Single mutations in a nanobody modelled against a Paenibacillus core-binding domain protein

The target is a core-binding (CB) domain-containing protein from an unclassified Paenibacillus, possibly a single domain of it: MTDFDFQVDNFMLFCSSKNLSRKTMASYEQALKLFGQYLKQQFKIEEVTKVQTGHIRQYIKYLRERGKYTVVSTEESKEVNHPESRSDFKKDISTATIANYVRNIKVFFNYLHDVEKEIPKNPLTNVESPKIERKIKKTLAP

The starting binder is a 113-residue nanobody (VHH): EVQLVESGGGVVQPGGSLRLSCVASRIDLEDRQTAWYRQTPGNQRDWLATIFENGSTDYADSVKGRFTVSRDNAKNTVYLQMNSLRPEDTALYYCRDLMDGYWGQGTLVTVSS

Folding the sequences together gives this model.
Amino acid sequence: MTDFDFQVDNFMLFCSSKNLSRKTMASYEQALKLFGQYLKQQFKIEEVTKVQTGHIRQYIKYLRERGKYTVVSTEESKEVNHPESRSDFKKDISTATIANYVRNIKVFFNYLHDVEKEIPKNPLTNVESPKIERKIKKTLAP
Amino acid sequence: EVQLVESGGGVVQPGGSLRLSCVASRIDLEDRQTAWYRQTPGNQRDWLATIFENGSTDYADSVKGRFTVSRDNAKNTVYLQMNSLRPEDTALYYCRDLMDGYWGQGTLVTVSS
């Protein structure tokens, strides 16, 4: 068990102690496990203290480039595969999905920095999430 | 454009109380984690308190028992109730959306006799 994996487990226990919903906790766990795998594979990072802003920005780029490869595969699917096959094309690399992963990673690092004091600086402080189209509730809209 | 607007700052005597408000537009605070920070000149912003989407809360040791964070979902507003204020609580107070990193512009609290 790496330090990163250990801290994710502690975060999940923290979320459970705050009675966060099953959907929220599943979303956190998915995003954090994928990010942890990326950090280990690409940078050999196994400790939360070693995570830097640059690693996070590269992860966002990696997620976006996966989407580009998927889009290219869709074009090939149009030419090579039947339209039915294209209907099963995964959409989990959309801008909305990337935004959700980034938000969940931000929540985790806020926890590490603010609540647990496990890291001296929060590497996500200045990382912006992809833009979100959330205007359906206009309770205080300009 | 998402906006967070803090208000309720002012001048208060030691031992006094203030309630800060953070009103959000184009983002619903109900489904999010919102936190309060404060900053004195020459220092970085210090975390004070967080309210989670389900209404549970967490506090920095420096303010536990004196500050209370709450949320009114109907008004899309997060509050910071500050009691037993001390001169060292003098700072610019910010609310922040932890999920996307939005900051308000801050509201000034001055505790002085």

The site on the target is mostly helical, running from Phe14, Lys18 and Tyr28 to the stretch between Arg103 and Val115, with loop residues such as Asn19, Leu20 and Ser129 alongside. The nanobody meets it with all three CDR loops and with its framework residues Tyr37 and Trp47. Numbering is sequential along each chain and follows no antibody scheme. Nothing here is measured, as all structures and outcomes come from computation. Each trial mutates the parent sequence, meaning the best design up to that point, and is compared with it.

Trial 1 makes N54Q in CDR2, where the binder's Asn54 hydrogen bonds to the backbone of target Lys18 and Asn19 and rests against Leu20. Under N54Q, predicted binding is far worse, and the mutation is dropped. The variant has no reliable pose from which to read contacts. Glutamine keeps the amide but adds a methylene, which probably pushes that group out of register with the target backbone.

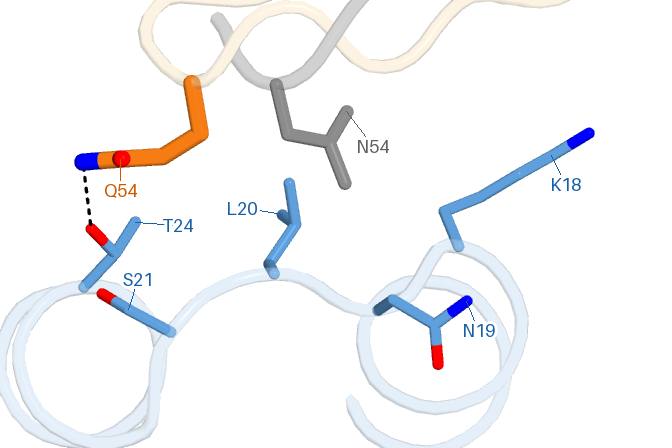
N54Q near target Lys18, Asn19 and Leu20, with the old side chain in gray, the new one in orange and target residues in blue. Each close-up shows one of several predicted models, with close polar atoms joined by dashes; only those that persist from model to model count as bonds in the text.

Trial 2 makes R32Q in CDR1, where the binder's Arg32 lies close to another positive side chain, target Arg103. Computationally, the binder carrying R32Q binds less favorably than the parent sequence, so Arg32 stays. The variant cannot be placed with confidence. Removing a like charge would ordinarily be expected to help, and the contacts do not explain the loss.

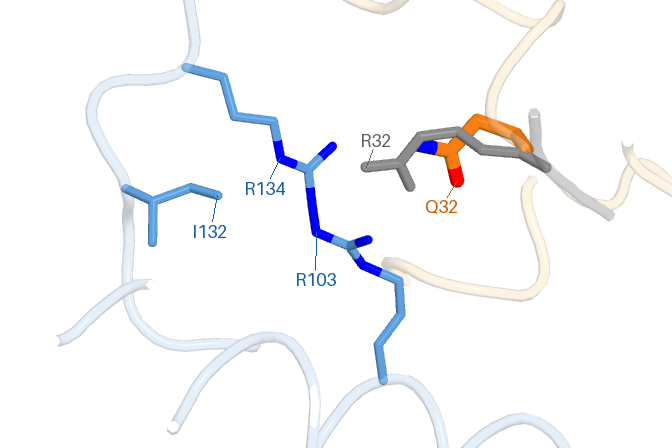
R32Q with target Arg103, Ile132 and Arg134.

Trial 3 makes R96K at the base of CDR3, where the binder's Arg96 only grazes target Asn110 and Thr125. The R96K variant probably binds better, according to the prediction, and becomes the parent sequence. Lys96 retains just a light touch on Asn110. A smaller positive group may be easier to accommodate here, but such faint contacts do not account for the gain.

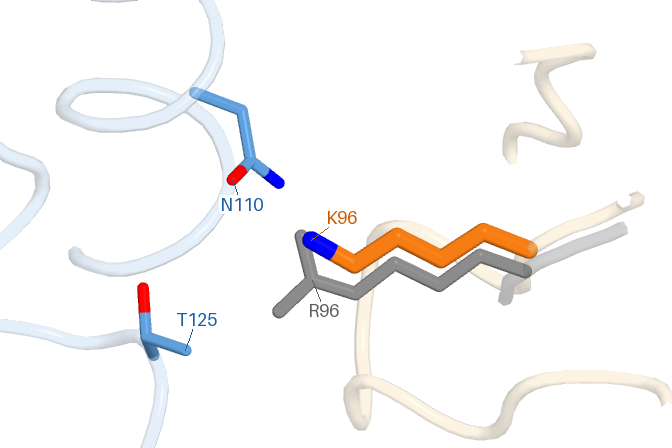
R96K with target Asn110 and Thr125.

Trial 4 makes N54Y, replacing the CDR2 asparagine that hydrogen bonds to the backbone of target Lys18 and Asn19. The binder with N54Y is predicted to underperform the parent sequence by a wide margin and is set aside. No dependable complex emerges. Like glutamine, tyrosine is longer than asparagine, which suggests that this stretch of target backbone needs a short polar partner.

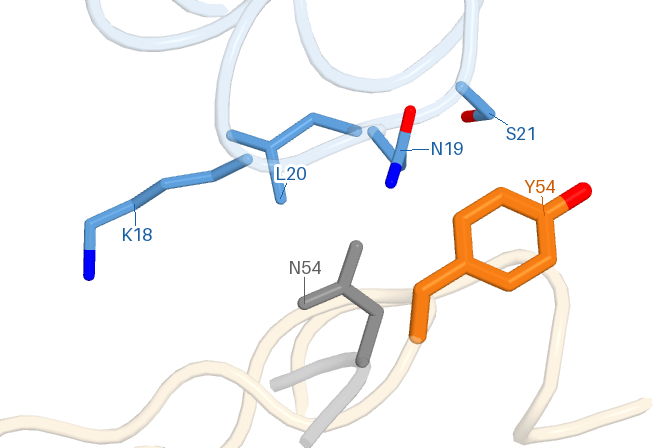
N54Y with target Lys18, Asn19, Leu20 and Ser21.

Trial 5 makes D100S in CDR3. In the parent sequence, Asp100 lies against target Arg103, forms a salt bridge with it and hydrogen bonds to Ser129. The D100S variant is expected to lose much of its affinity and is not kept. Its position on the target is uncertain. Serine can still hydrogen bond, but it is shorter and neutral, so the missing salt bridge is a likely cause.

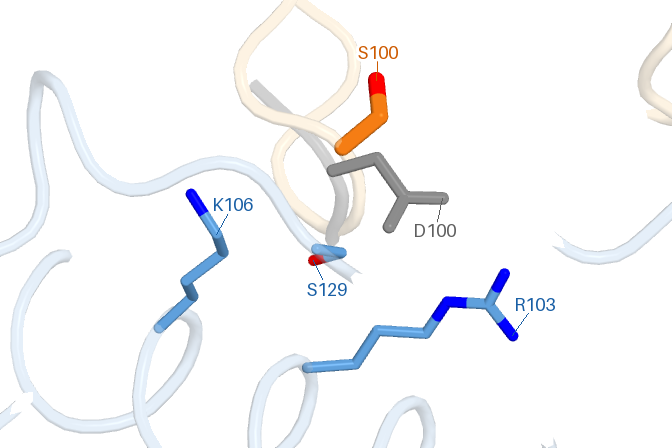
D100S laid onto the pose of the parent sequence, with target Arg103, Lys106 and Ser129.

Trial 6 makes D100N, exchanging the same partner of target Arg103 and Ser129 for its amide counterpart. Under D100N, modelled binding is much worse, and Asp100 remains. Again there is no trustworthy pose. Asparagine nearly reproduces the size and shape of aspartate, so the result points to the negative charge as the important property.

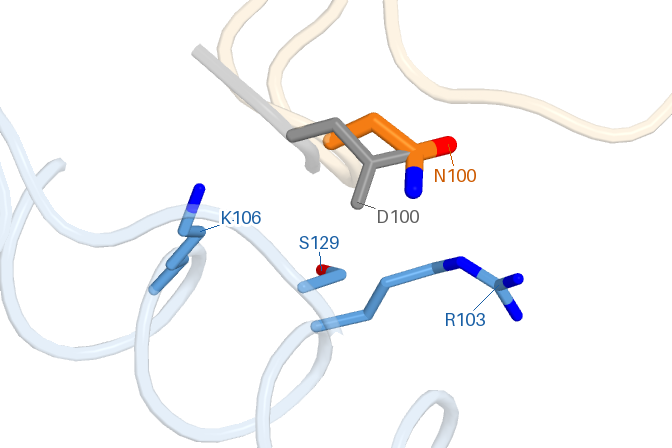
D100N with target Arg103, Lys106 and Ser129.

Trial 7 makes Q33M in CDR1, where the binder's Gln33 hydrogen bonds to target Tyr28 and packs against Val107. In the computation, the binder carrying Q33M compares very unfavorably with the parent sequence and is discarded. It settles into no clear binding mode. Methionine has similar reach and might suit the nonpolar valine, but it lacks the amide that pairs with the tyrosine, which may be the greater cost.

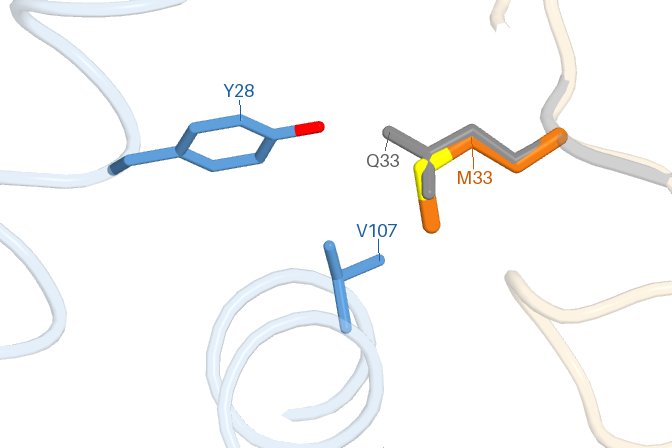
Q33M laid onto the pose of the parent sequence, with target Tyr28 and Val107.

Trial 8 makes M99I in CDR3, where the binder's Met99 lies against target Arg103. The M99I variant probably binds far worse, by the model's estimate, and is not carried forward. Its contacts cannot be assigned reliably. Both residues are hydrophobic, so shape is the likelier issue: a flexible, unbranched methionine can follow an arginine side chain, whereas isoleucine holds its bulk near the backbone.

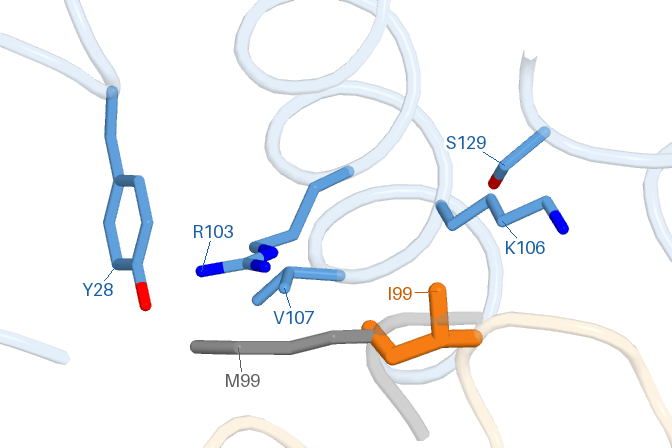
M99I with target Tyr28, Arg103, Lys106, Val107 and Ser129.

Trial 9 makes L98M in CDR3. The binder's Leu98 packs against target Asn110 and hydrogen bonds to it through its own backbone. The binder with L98M roughly matches the parent sequence in predicted binding, and the parent sequence stands. Met98 preserves both interactions, consistent with a backbone bond and modest packing that a nonpolar residue of similar volume can also supply.

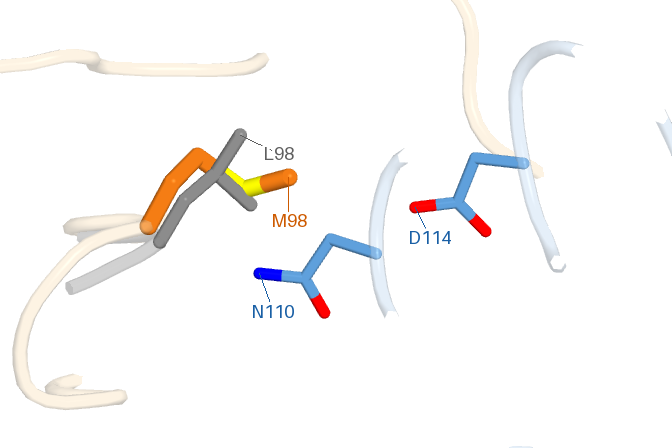
L98M with target Asn110 and Asp114.

Trial 10 makes Q33D, altering the CDR1 glutamine that contacts target Tyr28 and Val107. The Q33D variant is predicted to suffer a large loss of affinity, so Gln33 is retained. The model offers no firm placement. Aspartate may be too short to reach Tyr28, and it would bring a charge close to the nonpolar Val107. Together with Q33M, this suggests that the position needs both length and a polar tip.

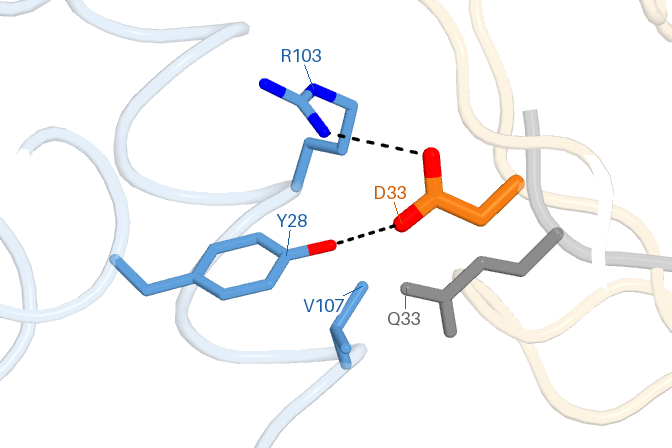
Q33D with target Tyr28, Arg103 and Val107.

Trial 11 makes L98Y, replacing the leucine that meets target Asn110 through both side chain and backbone. Under L98Y, computed binding is far worse, and the mutation is rejected. No convincing pose is found. Since methionine is tolerated, the large, rigid ring probably exceeds the space available against this helix.

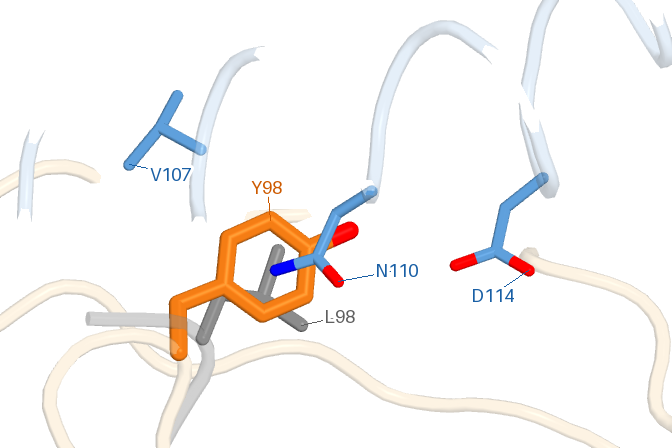
L98Y with target Val107, Asn110 and Asp114.

Trial 12 makes Y102H at the end of CDR3, where the binder's Tyr102 only brushes target Lys131. Computationally, the binder carrying Y102H binds much less favorably than the parent sequence, and Tyr102 stays. The arrangement of the complex is left unresolved. So slight a contact does not explain so large an effect, although the tyrosine may help to support the CDR3 loop itself.

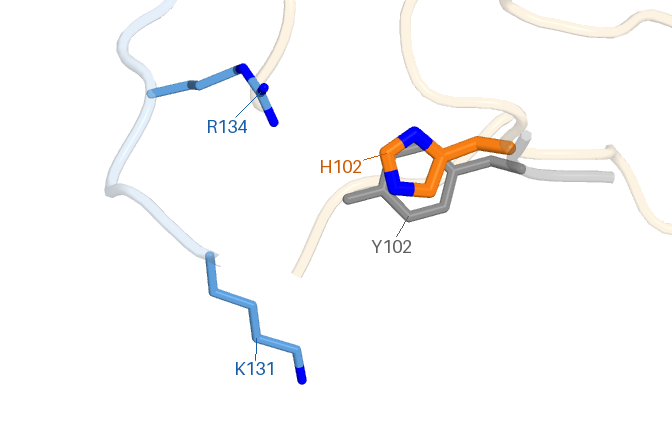
Y102H with target Lys131 and Arg134.

Trial 13 makes D100Q, placing a longer amide where the binder's aspartate engages target Arg103 and Ser129. The prediction is that the D100Q variant probably binds far worse, and it is dropped. It too lacks a credible pose. Serine, asparagine and glutamine span a range of lengths and all can hydrogen bond, so their shared lack of charge best explains the pattern.

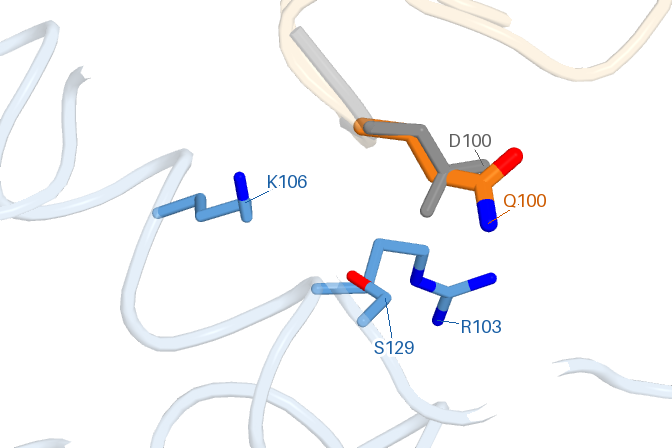
D100Q with target Arg103, Lys106 and Ser129.

Trial 14 makes S56R in CDR2, where Ser56 of the parent sequence hydrogen bonds to the backbone of target Lys18. The binder with S56R is predicted to underperform the parent sequence and is not adopted. Arg56 packs against Lys18, but the hydrogen bond is gone. Losing that bond and placing a positive charge beside a lysine may both contribute.

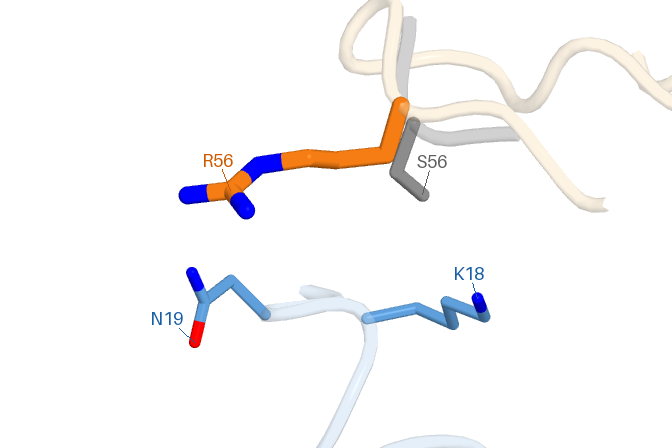
S56R with target Lys18 and Asn19.

Trial 15 makes L98V, again changing the leucine that packs against target Asn110 and bonds to it through the backbone. The L98V variant is expected to gain affinity and becomes the parent sequence. Val98 packs against both Val107 and Asn110 of the target. Its backbone hydrogen bond is no longer seen, while the binder's Tyr37 gains one to Asn110. A compact side chain may let the loop seat more closely on the helix, which fits the neutral result for methionine and the loss with tyrosine.

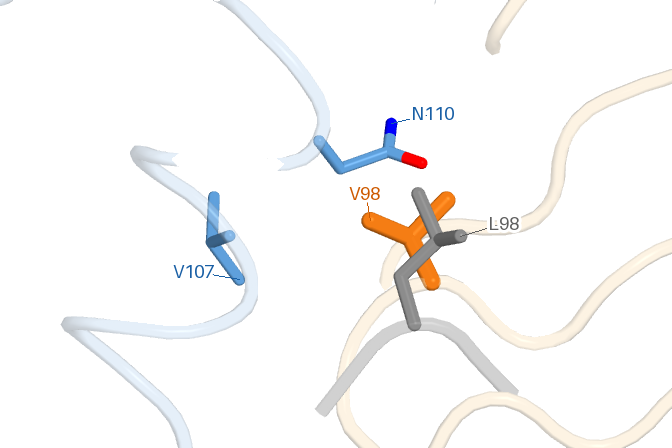
L98V with target Val107 and Asn110.

Trial 16 makes G101D in CDR3, where the binder's Gly101 has no steady contact with the target. Under G101D, predicted binding is better, and the mutation is kept. Asp101 forms a salt bridge with target Lys106, while elsewhere a hydrogen bond from the binder's Glu53 to target Tyr28 disappears. The new charge pair probably outweighs that loss, giving CDR3 a second acid opposite the basic patch formed by Arg103 and Lys106.

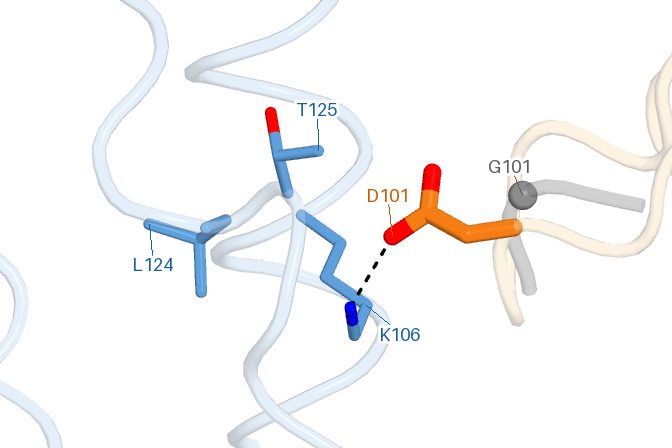
G101D with target Lys106, Leu124 and Thr125.

The best design overall carries R96K+L98V+G101D: EVQLVESGGGVVQPGGSLRLSCVASRIDLEDRQTAWYRQTPGNQRDWLATIFENGSTDYADSVKGRFTVSRDNAKNTVYLQMNSLRPEDTALYYCKDVMDDYWGQGTLVTVSS

It is predicted to bind far better than the starting nanobody, and its interface is modelled with confidence. In this complex the binder's Lys96 hydrogen bonds to target Asn110 and forms a salt bridge with Asp114, contacts that are not evident when R96K is first introduced.

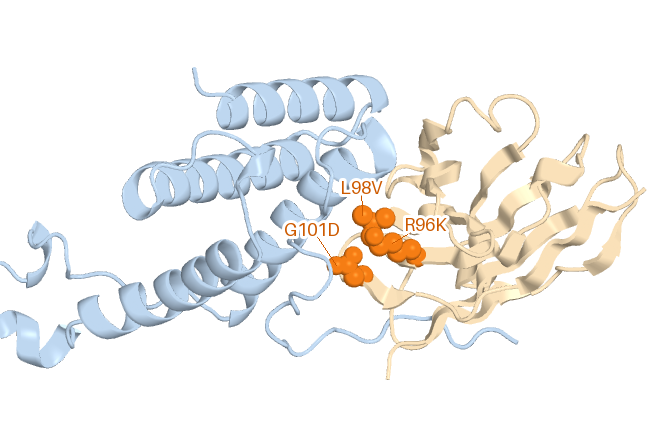
The whole final complex, with the target in pale blue, the binder in pale orange and the side chains that differ from the start as orange spheres.

For this target, the predictions favor a CDR3 that complements the charges along the helix from Arg103 to Asp114. That means aspartate at binder position 100 for Arg103 and Ser129, aspartate at 101 for Lys106, and lysine rather than arginine at 96, near Asn110 and Asp114. Between them, position 98 does best with a compact nonpolar valine and position 99 with a flexible methionine. In the other loops, the predictions favor polar side chains of the right length: Gln33 for target Tyr28, and the short Asn54 and Ser56 for the backbone around target Lys18. The binder's Phe52 covers target Phe14 and Leu20, its Asp58 pairs with Lys18, and its Tyr37 and Trp47 meet the region of Asp114 and Val115, although no trial tests these positions.

The predictions disfavor a neutral residue at binder position 100, longer side chains at 54, arginine at 56, methionine or aspartate at 33, tyrosine at 98 and isoleucine at 99. They also favor keeping Arg32 and Tyr102, whose replacements lower predicted binding even though their contacts give little reason to expect it.